Designing a minibinder against a DUF669 protein

The target, a DUF669 domain-containing protein from Sphingomonadales: MSDLVPGGHKHEWIEVTNASGVPTYLDVAYRGTGDVEGTTYPVVLVRYLRGEPVEAAVVVDFRIAIDCQANAMSGLEVNRTSAAQEGIGIRLSQKETLSTPFTPVYAQNEARVAPFFKHVCGSEWTMKAPE

The starting binder, 85 residues long: NKREEFKEFYKRAYELFRKNATKEQLKKLIVVKYEVLKSNQKDIKRFRKNGDFDFLGKMMYEAMQDSEEDIKLIIKAAKIVLKEQ

Folding the sequences together gives this model.
């Protein structure tokens, strides 16, 4: 359960990219929004999961706003959780507001971000929008 | 203020362990968290060498570095509480 979503949300994580052996997940069940400078944008929930053994994993979740028109991303929040629940039953987490400026996607990185953009902008999304 | 956020994180970890953890739980936690630390450090090294530092990559890399500090602080707090028992 991510501290970045309402209680009771059922996550559906899919692995969408792997950067140098570090898997990244998209929650395909998450549909959220966020405000950036007074405008509401669709948001994706992205997870980086790290740890062996898994029960002590470090979990990093990001809420990232997507501008479907500008093909840009803005980091809204991060939550880092170091699970201590094995034998202790406690989560140690640190939530941070990021509020990064919208950053356009580089053309060479289209394939890497496509699952995120398609999730909220439409399955037909590409950086080169049909005319 | 990242430094202050880490100081508060350490205090929370210490108090939670002091109030809630047995000696055996702390011993297991320390062993496991060292393994996670090693894996995290390996990921940081690999990403530094081969990673793509686009928007997403920069955010992930910073989070990997912050998680390294989180893990170190958890180990430190657990060791101190264990010693006090």
């Amino acid at each position: 359960m991510s501290d970045l979503v309402p209680g009771g949300h059922k996550h559906e994580w899919i692995e969408v990219t792997n950067a140098s052996g570090v898997p990244t997940y998209l929650d395909v069940a998450y549909r959220g929004t966020g405000d950036v400078e007074g405008t509401t944008y669709p948001v994706v929930l992205v997870r980086y999961l790290r740890g062996e053994p898994v029960e002590a994993a470090v979990v990093v979740d990001f809420r990232i706003a997507i501008d479907c028109q500008a093909n840009a991303m803005s980091g809204l929040e991060v939550n880092r959780t170091s699970a201590a629940q094995e034998g202790i039953g406690i989560r140690l987490s640190q939530k941070e507001t990021l509020s990064t400026p919208f950053t356009p996607v580089y053309a060479q990185n289209e394939a890497r971000v496509a699952p995120f953009f398609k999730h909220v902008c439409g399955s037909e999304w590409t950086m080169k929008a049909p005319e | 203020n990242k430094r202050e956020e880490f100081k508060e994180f350490y205090k929370r970890a210490y108090e939670l362990f002091r109030k809630n953890a047995t000696k055996e739980q702390l011993k297991k936690l320390i062993v496991v968290k060292y393994e996670v630390l090693k894996s995290n450090q390996k990921d940081i090294k690999r990403f530094r060498k081969n990673g793509d530092f686009d928007f997403l990559g920069k955010m992930m890399y910073e989070a990997m570095q912050d998680s390294e500090e989180d893990i170190k602080l958890i180990i430190k707090a657990a060791k101190i509480v264990l010693k006090e028992q």

The site is mostly strand, with adjoining helices and loops. It offers nonpolar side chains such as Val58, Phe62 and Leu92 alongside the charged Arg50, Arg80 and Arg112, and the binder meets it with three helices. All structures and outcomes here are computer predictions from a model of the interface, and none has been measured. Each variant is compared with the parent sequence, the best design up to that point. Mutations always belong to the binder.

Problem: Binder Gln25 hydrogen-bonds to the backbone of target Gly87 and rests against Ile88, while binder Asp52 hydrogen-bonds to target Asn109. What does Q25S + D52E do?

Solution: No real change is expected. Ser25 only grazes target Glu86 and Ile88, and Glu52 forms a salt bridge with target Arg112. The loss and gain may cancel, or both may be minor.

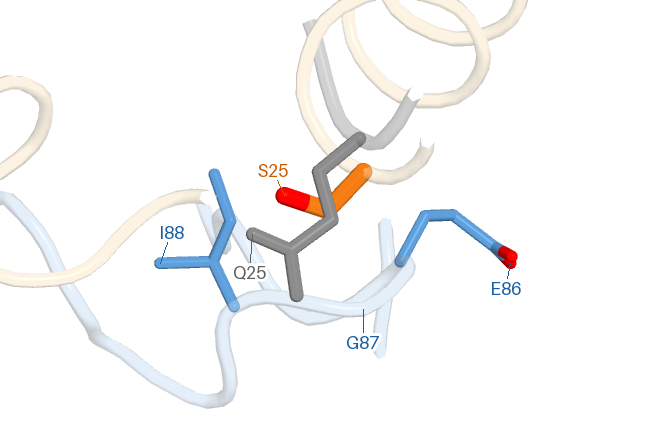
Q25S beside target Glu86, Gly87 and Ile88, with the old side chain gray, the new one orange and target residues blue. Dashes in these pictures mark polar contacts in a single prediction; the discussion ignores those that don't recur across predictions.

Problem: Val36, in the binder's second helix, lies against target Gly51 and Ala56. How does V36T fare?

Solution: Predicted binding holds steady. Threonine hydrogen-bonds to the backbone of target Ala56, but binder Lys33 loses its own bond there, so this may be an even trade.

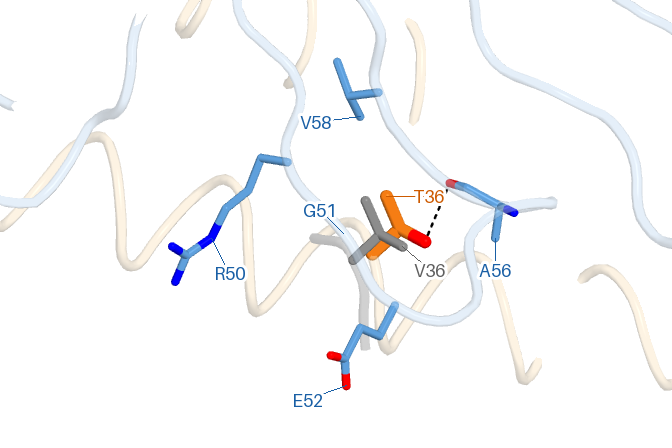
V36T with target Gly51, Ala56 and Val58.

Problem: Binder Phe9 covers target Leu92 and Gln94, and binder Ile71 touches target Val58. What follows from F9H + I71V?

Solution: The pair is expected to hurt badly. His9 keeps both neighbours and adds a hydrogen bond to Gln94, while Val71 hardly reaches Val58. A more polar ring beside a leucine, or looser packing around the smaller valine, could be responsible.

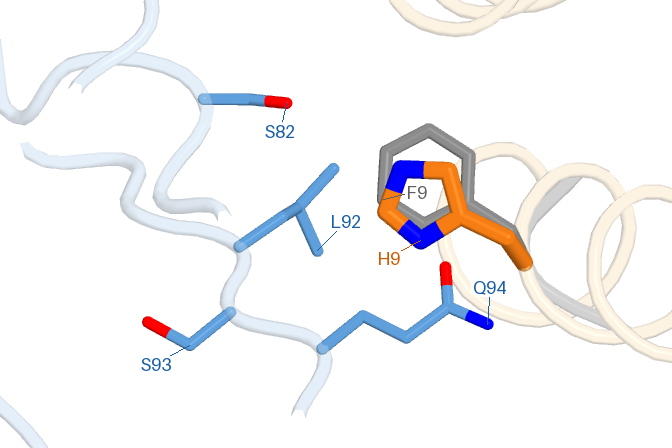
F9H with target Leu92 and Gln94.

Problem: Binder Asn50 makes a backbone hydrogen bond with target Ser20, and binder Asp52 bonds to target Asn109. Does N50V + D52E matter?

Solution: It is expected to make little difference. Both new side chains touch target Ala19, and Glu52 pairs with target Arg112. Binder Phe47 loses Ala19, so contacts seem to be redistributed without net gain.

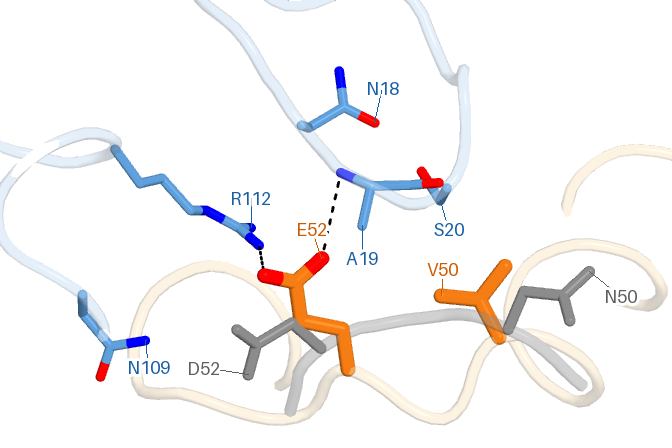
N50V + D52E near target Ala19, Ser20, Asn109 and Arg112.

Problem: Binder Lys28 has no lasting contact with the target. Binder Phe55, at the start of the third helix, sits against target Met73, Ser74 and Thr103. What comes of K28D + F55P?

Solution: This variant is expected to help and becomes the parent sequence. Pro55 nestles against target Met73, Thr103 and Val105, while Asp28 stays off the target. Proline often suits a helix's first turn and may steady this one, though the charge reversal at 28 could also contribute.

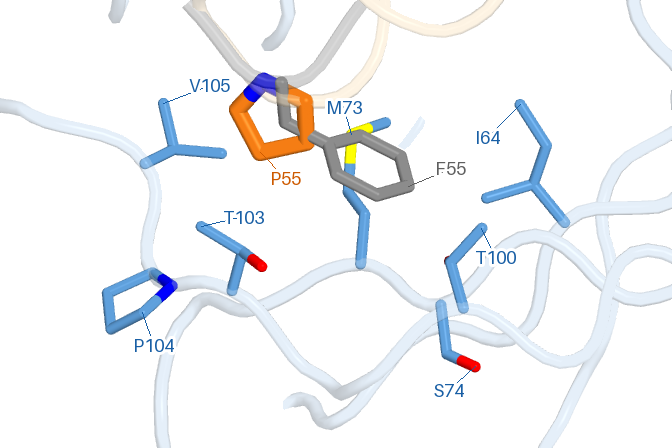
F55P with target Met73, Thr103 and Val105.

Problem: Ser67, in the binder's third helix, touches target Val58. What is the effect of S67T?

Solution: The mutation is expected to help, and it is carried forward. Threonine meets the same valine, so no new partner explains the gain. Its extra methyl group plausibly fits more snugly against that nonpolar side chain.

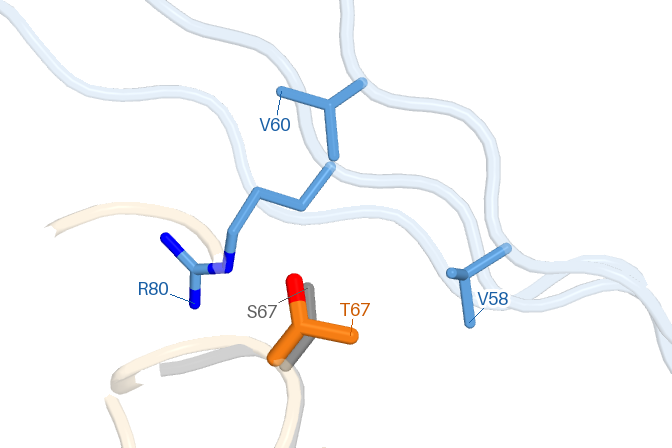
S67T with target Val58, Val60 and Arg80.

Problem: Binder Asp43 contacts target Val22 and forms a salt bridge with target Arg50. How does D43F compare?

Solution: On its own, it is expected to hurt a great deal. The ring touches both residues but cannot supply the salt bridge. Arg50 probably needs a negative partner here more than added nonpolar surface.

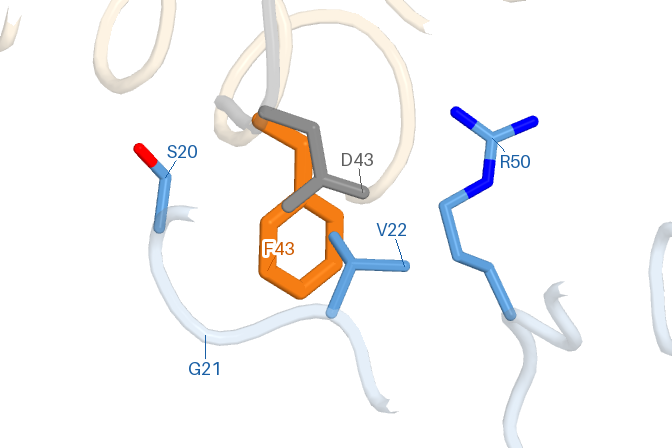
D43F with target Val22 and Arg50.

Problem: Binder Asn20 lies against target Ile90, and binder Met59 against target Phe62, Ile64 and Gly75. What happens with N20H + M59L?

Solution: The prediction stays about level. Both replacements keep the same partners, and leucine appears to serve this nonpolar patch much as methionine does.

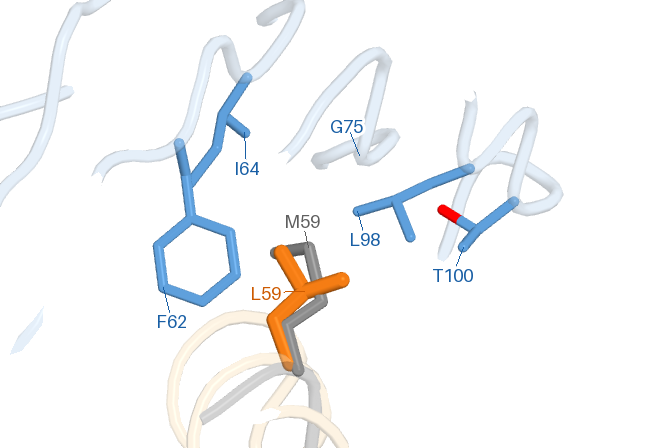
M59L with target Phe62, Ile64 and Gly75.

Problem: In the present parent sequence, Asp52 bonds to target Asn109 and pairs with target Arg112, while Ala63 touches target Phe62. What about D52E + A63L?

Solution: Together they are expected to hurt severely. Glu52 loses both links and only brushes target Gln108, while Leu63 reaches target Phe62 and Val78. Since D52E was tolerated earlier, the bulky leucine may be pushing the binder out of position, but it is never tried alone.

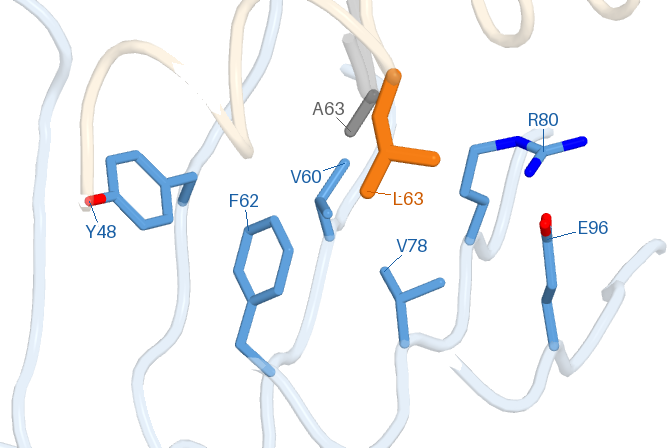
A63L with target Val60, Phe62 and Val78.

Problem: Binder Leu29 leans on target Gln85. Where does L29I leave the design?

Solution: It is expected to leave binding much as it was. Isoleucine keeps Gln85 and adds target Ile88, which suggests that a little more contact with this loop counts for little.

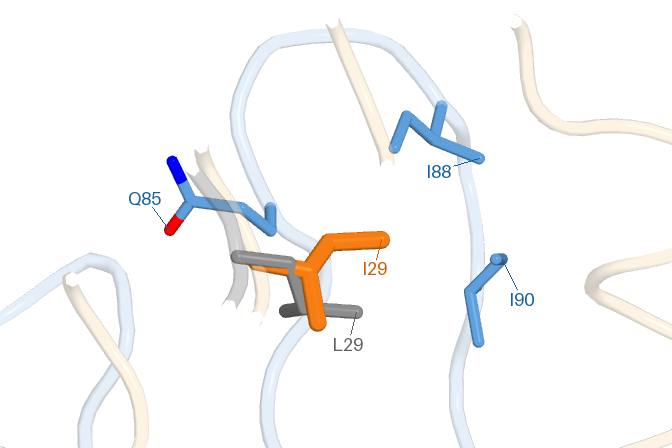
L29I with target Gln85, Ile88 and Ile90.

Problem: Binder Phe9 rests on target Leu92 and Gln94, and binder Gln25 meets target Gly87 and Ile88. What does F9M + Q25Y bring?

Solution: The expected effect is neutral. Met9 retains just a faint contact with Gln94, while Tyr25 spreads across target Gln85, Ile88 and Ile90. The tyrosine, along with a new contact from binder Arg12 to target Leu92, may compensate for the missing phenylalanine.

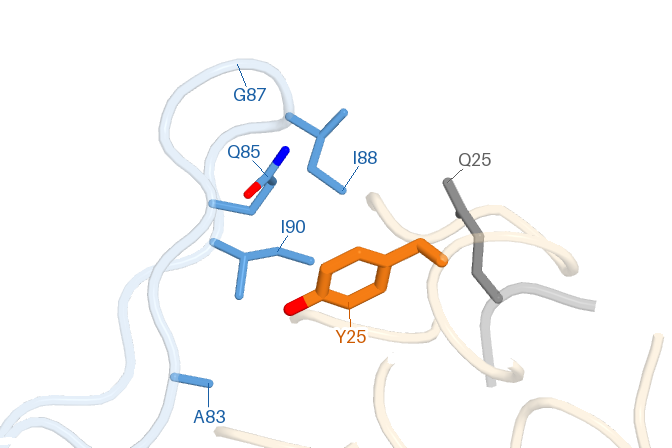
Q25Y with target Gln85, Ile88 and Ile90.

Problem: Binder Phe9 touches target Leu92 and Gln94, binder Leu16 touches target Ile90 and Leu92, and binder Leu56 touches target Phe116. How does F9L + L16F + L56D perform?

Solution: The combination is expected to hurt greatly. Leu9 keeps its partners, and Phe16 shifts to target Ile88, Gly89 and Ile90. Asp56 leaves Phe116 for target Met73 and a salt bridge with Arg112. Putting a charge in nonpolar surroundings is a likely cost, although the other mutations may share the blame.

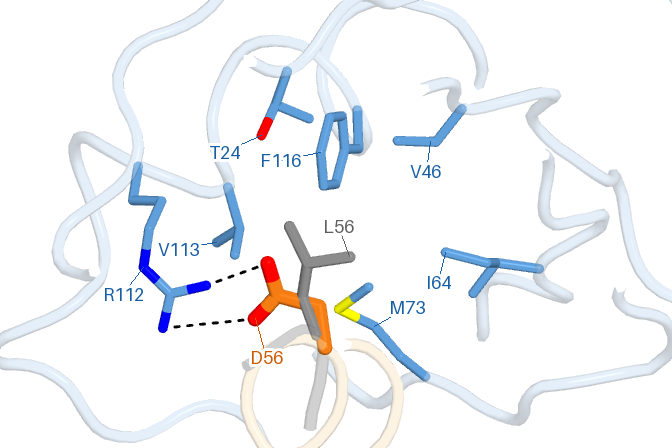
L56D with target Met73, Arg112 and Phe116.

Problem: Binder Glu5 sits near the like-charged target Glu96, and binder Lys33 hydrogen-bonds to the backbone of target Ala56 and Ala83. What results from E5D + K33H?

Solution: Neither gain nor loss is expected. Asp5 just skims target Gln94, and His33 just skims target Ser82. Relief of the repulsion might offset the lost hydrogen bonds.

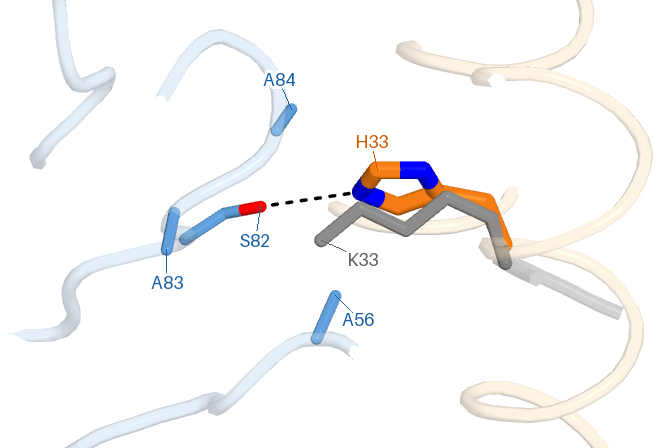
K33H with target Ala56, Ser82 and Ala83.

Problem: Binder Glu5 still faces target Glu96, binder Gln25 meets target Gly87 and Ile88, and binder Met59 lies on target Phe62, Ile64 and Gly75. What does E5M + Q25H + M59L do?

Solution: These mutations are expected to help, and all three enter the parent sequence. Met5 settles against target Gln94 and Glu96, His25 keeps only Ile88, and Leu59 keeps methionine's partners. Binder Lys33 and Asp70 also gain hydrogen bonds to target Ser82. Replacing repulsion with packing at position 5 is a plausible reason, but no variant isolates it.

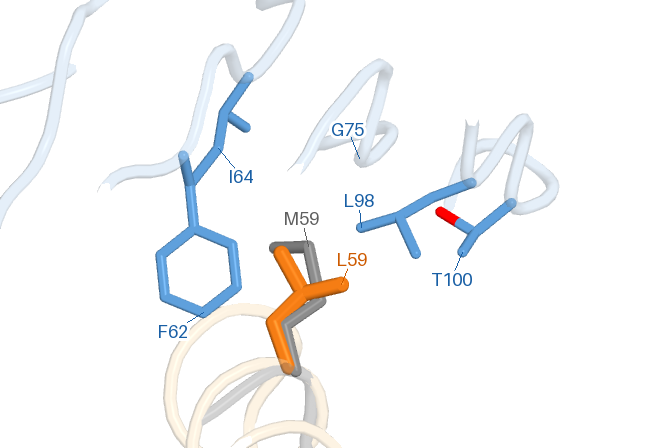
M59L with target Phe62, Ile64, Gly75 and Leu98.

Problem: Binder Asn40 makes no stable contact with the target. What is the outcome of N40Q?

Solution: The longer side chain is expected to hurt, even though it forms a hydrogen bond to target Tyr48. The contacts do not explain the decline.

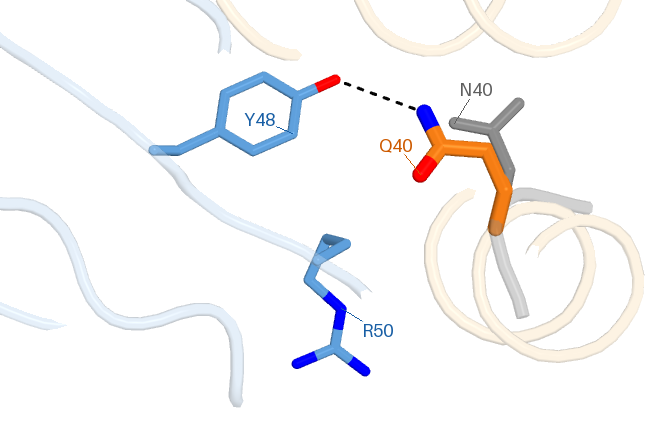
N40Q with target Tyr48 and Arg50.

Problem: Binder Ser39 now has no steady partner, and binder Asp43 pairs with target Arg50. How does S39E + D43F turn out?

Solution: This variant is expected to hurt. Glu39 lies against Arg50 without forming a salt bridge, and Phe43 touches target Val22 and Arg50. The new acid apparently cannot stand in for the lost aspartate.

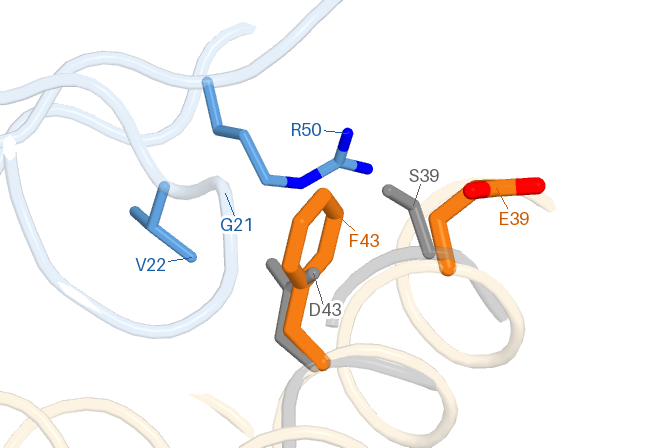
S39E + D43F with target Val22 and Arg50.

Problem: Binder Val36 now touches target Val58, and binder Asp43 holds its salt bridge to target Arg50. What follows from V36Q + D43F?

Solution: The two are expected to hurt. Gln36 hydrogen-bonds to the backbone of target Ala56, while Phe43 again meets target Val22 and Arg50 with no charge to offer. The missing salt bridge is the likely cause.

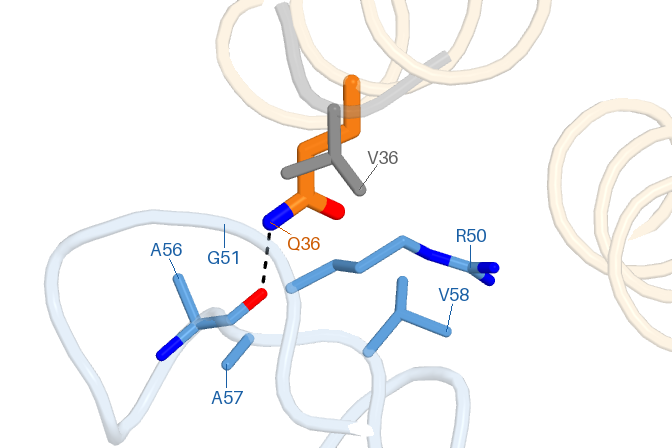
V36Q with target Arg50, Ala56 and Val58.

Problem: With binder Val36 against target Val58, what does V36Q do alone?

Solution: Predicted binding is essentially unchanged. Glutamine bonds to the backbone of target Ala56, perhaps making up for binder Ile71 losing touch with Val58. This points to D43F as the costly half of the previous variant.

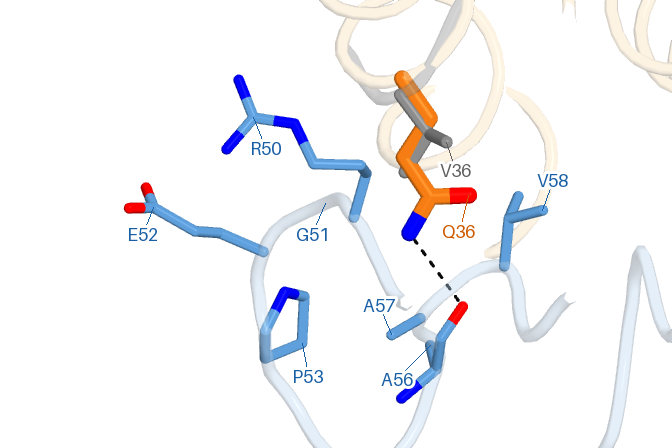
V36Q with target Gly51, Ala56 and Val58.

The best design carries E5M + Q25H + K28D + F55P + M59L + S67T. It is predicted to bind far better than the starting binder, with a confidently modelled interface.

Its sequence: NKREMFKEFYKRAYELFRKNATKEHLKDLIVVKYEVLKSNQKDIKRFRKNGDFDPLGKLMYEAMQDTEEDIKLIIKAAKIVLKEQ

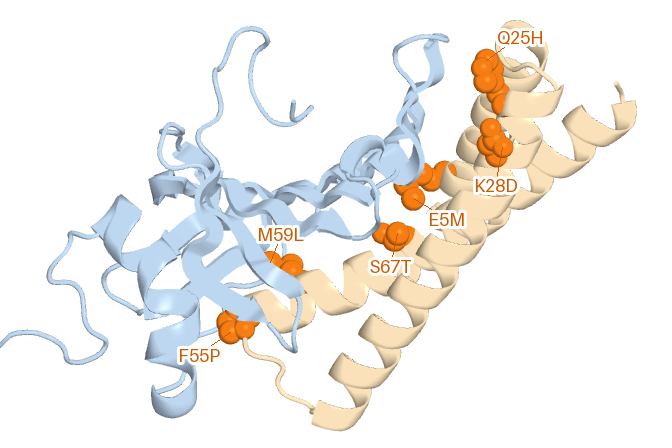
The final complex, with the target pale blue, the binder pale orange and side chains that differ from the start as orange spheres.

The predictions favor a nonpolar centre bordered by acidic side chains. Binder Pro55, Leu56, Leu59, Met60 and a small Ala63 cover target Met73, Phe116, Ile64, Tyr48 and Phe62. Binder Thr67 and Ile71 meet target Val58, with threonine preferred over serine at 67. On the first helix, binder Phe9, Leu16 and Phe17 gather around target Leu92, and uncharged Met5 lies beside target Glu96.

Among the charges, binder Asp43 facing target Arg50 has the clearest support. Binder Asp52 and Asp54 pair with target Arg112, and Asp66 and Asp70 with target Arg80, although only position 52 among these was varied. Binder positions 25, 29 and 36 appear tolerant.

The predictions argue against phenylalanine at binder position 43 and glutamine at 40. Less certainly, because they came with other mutations, they also disfavor aspartate at 56, leucine at 63, and histidine at 9 combined with valine at 71. An added hydrogen bond or salt bridge is not enough in itself to improve predicted binding.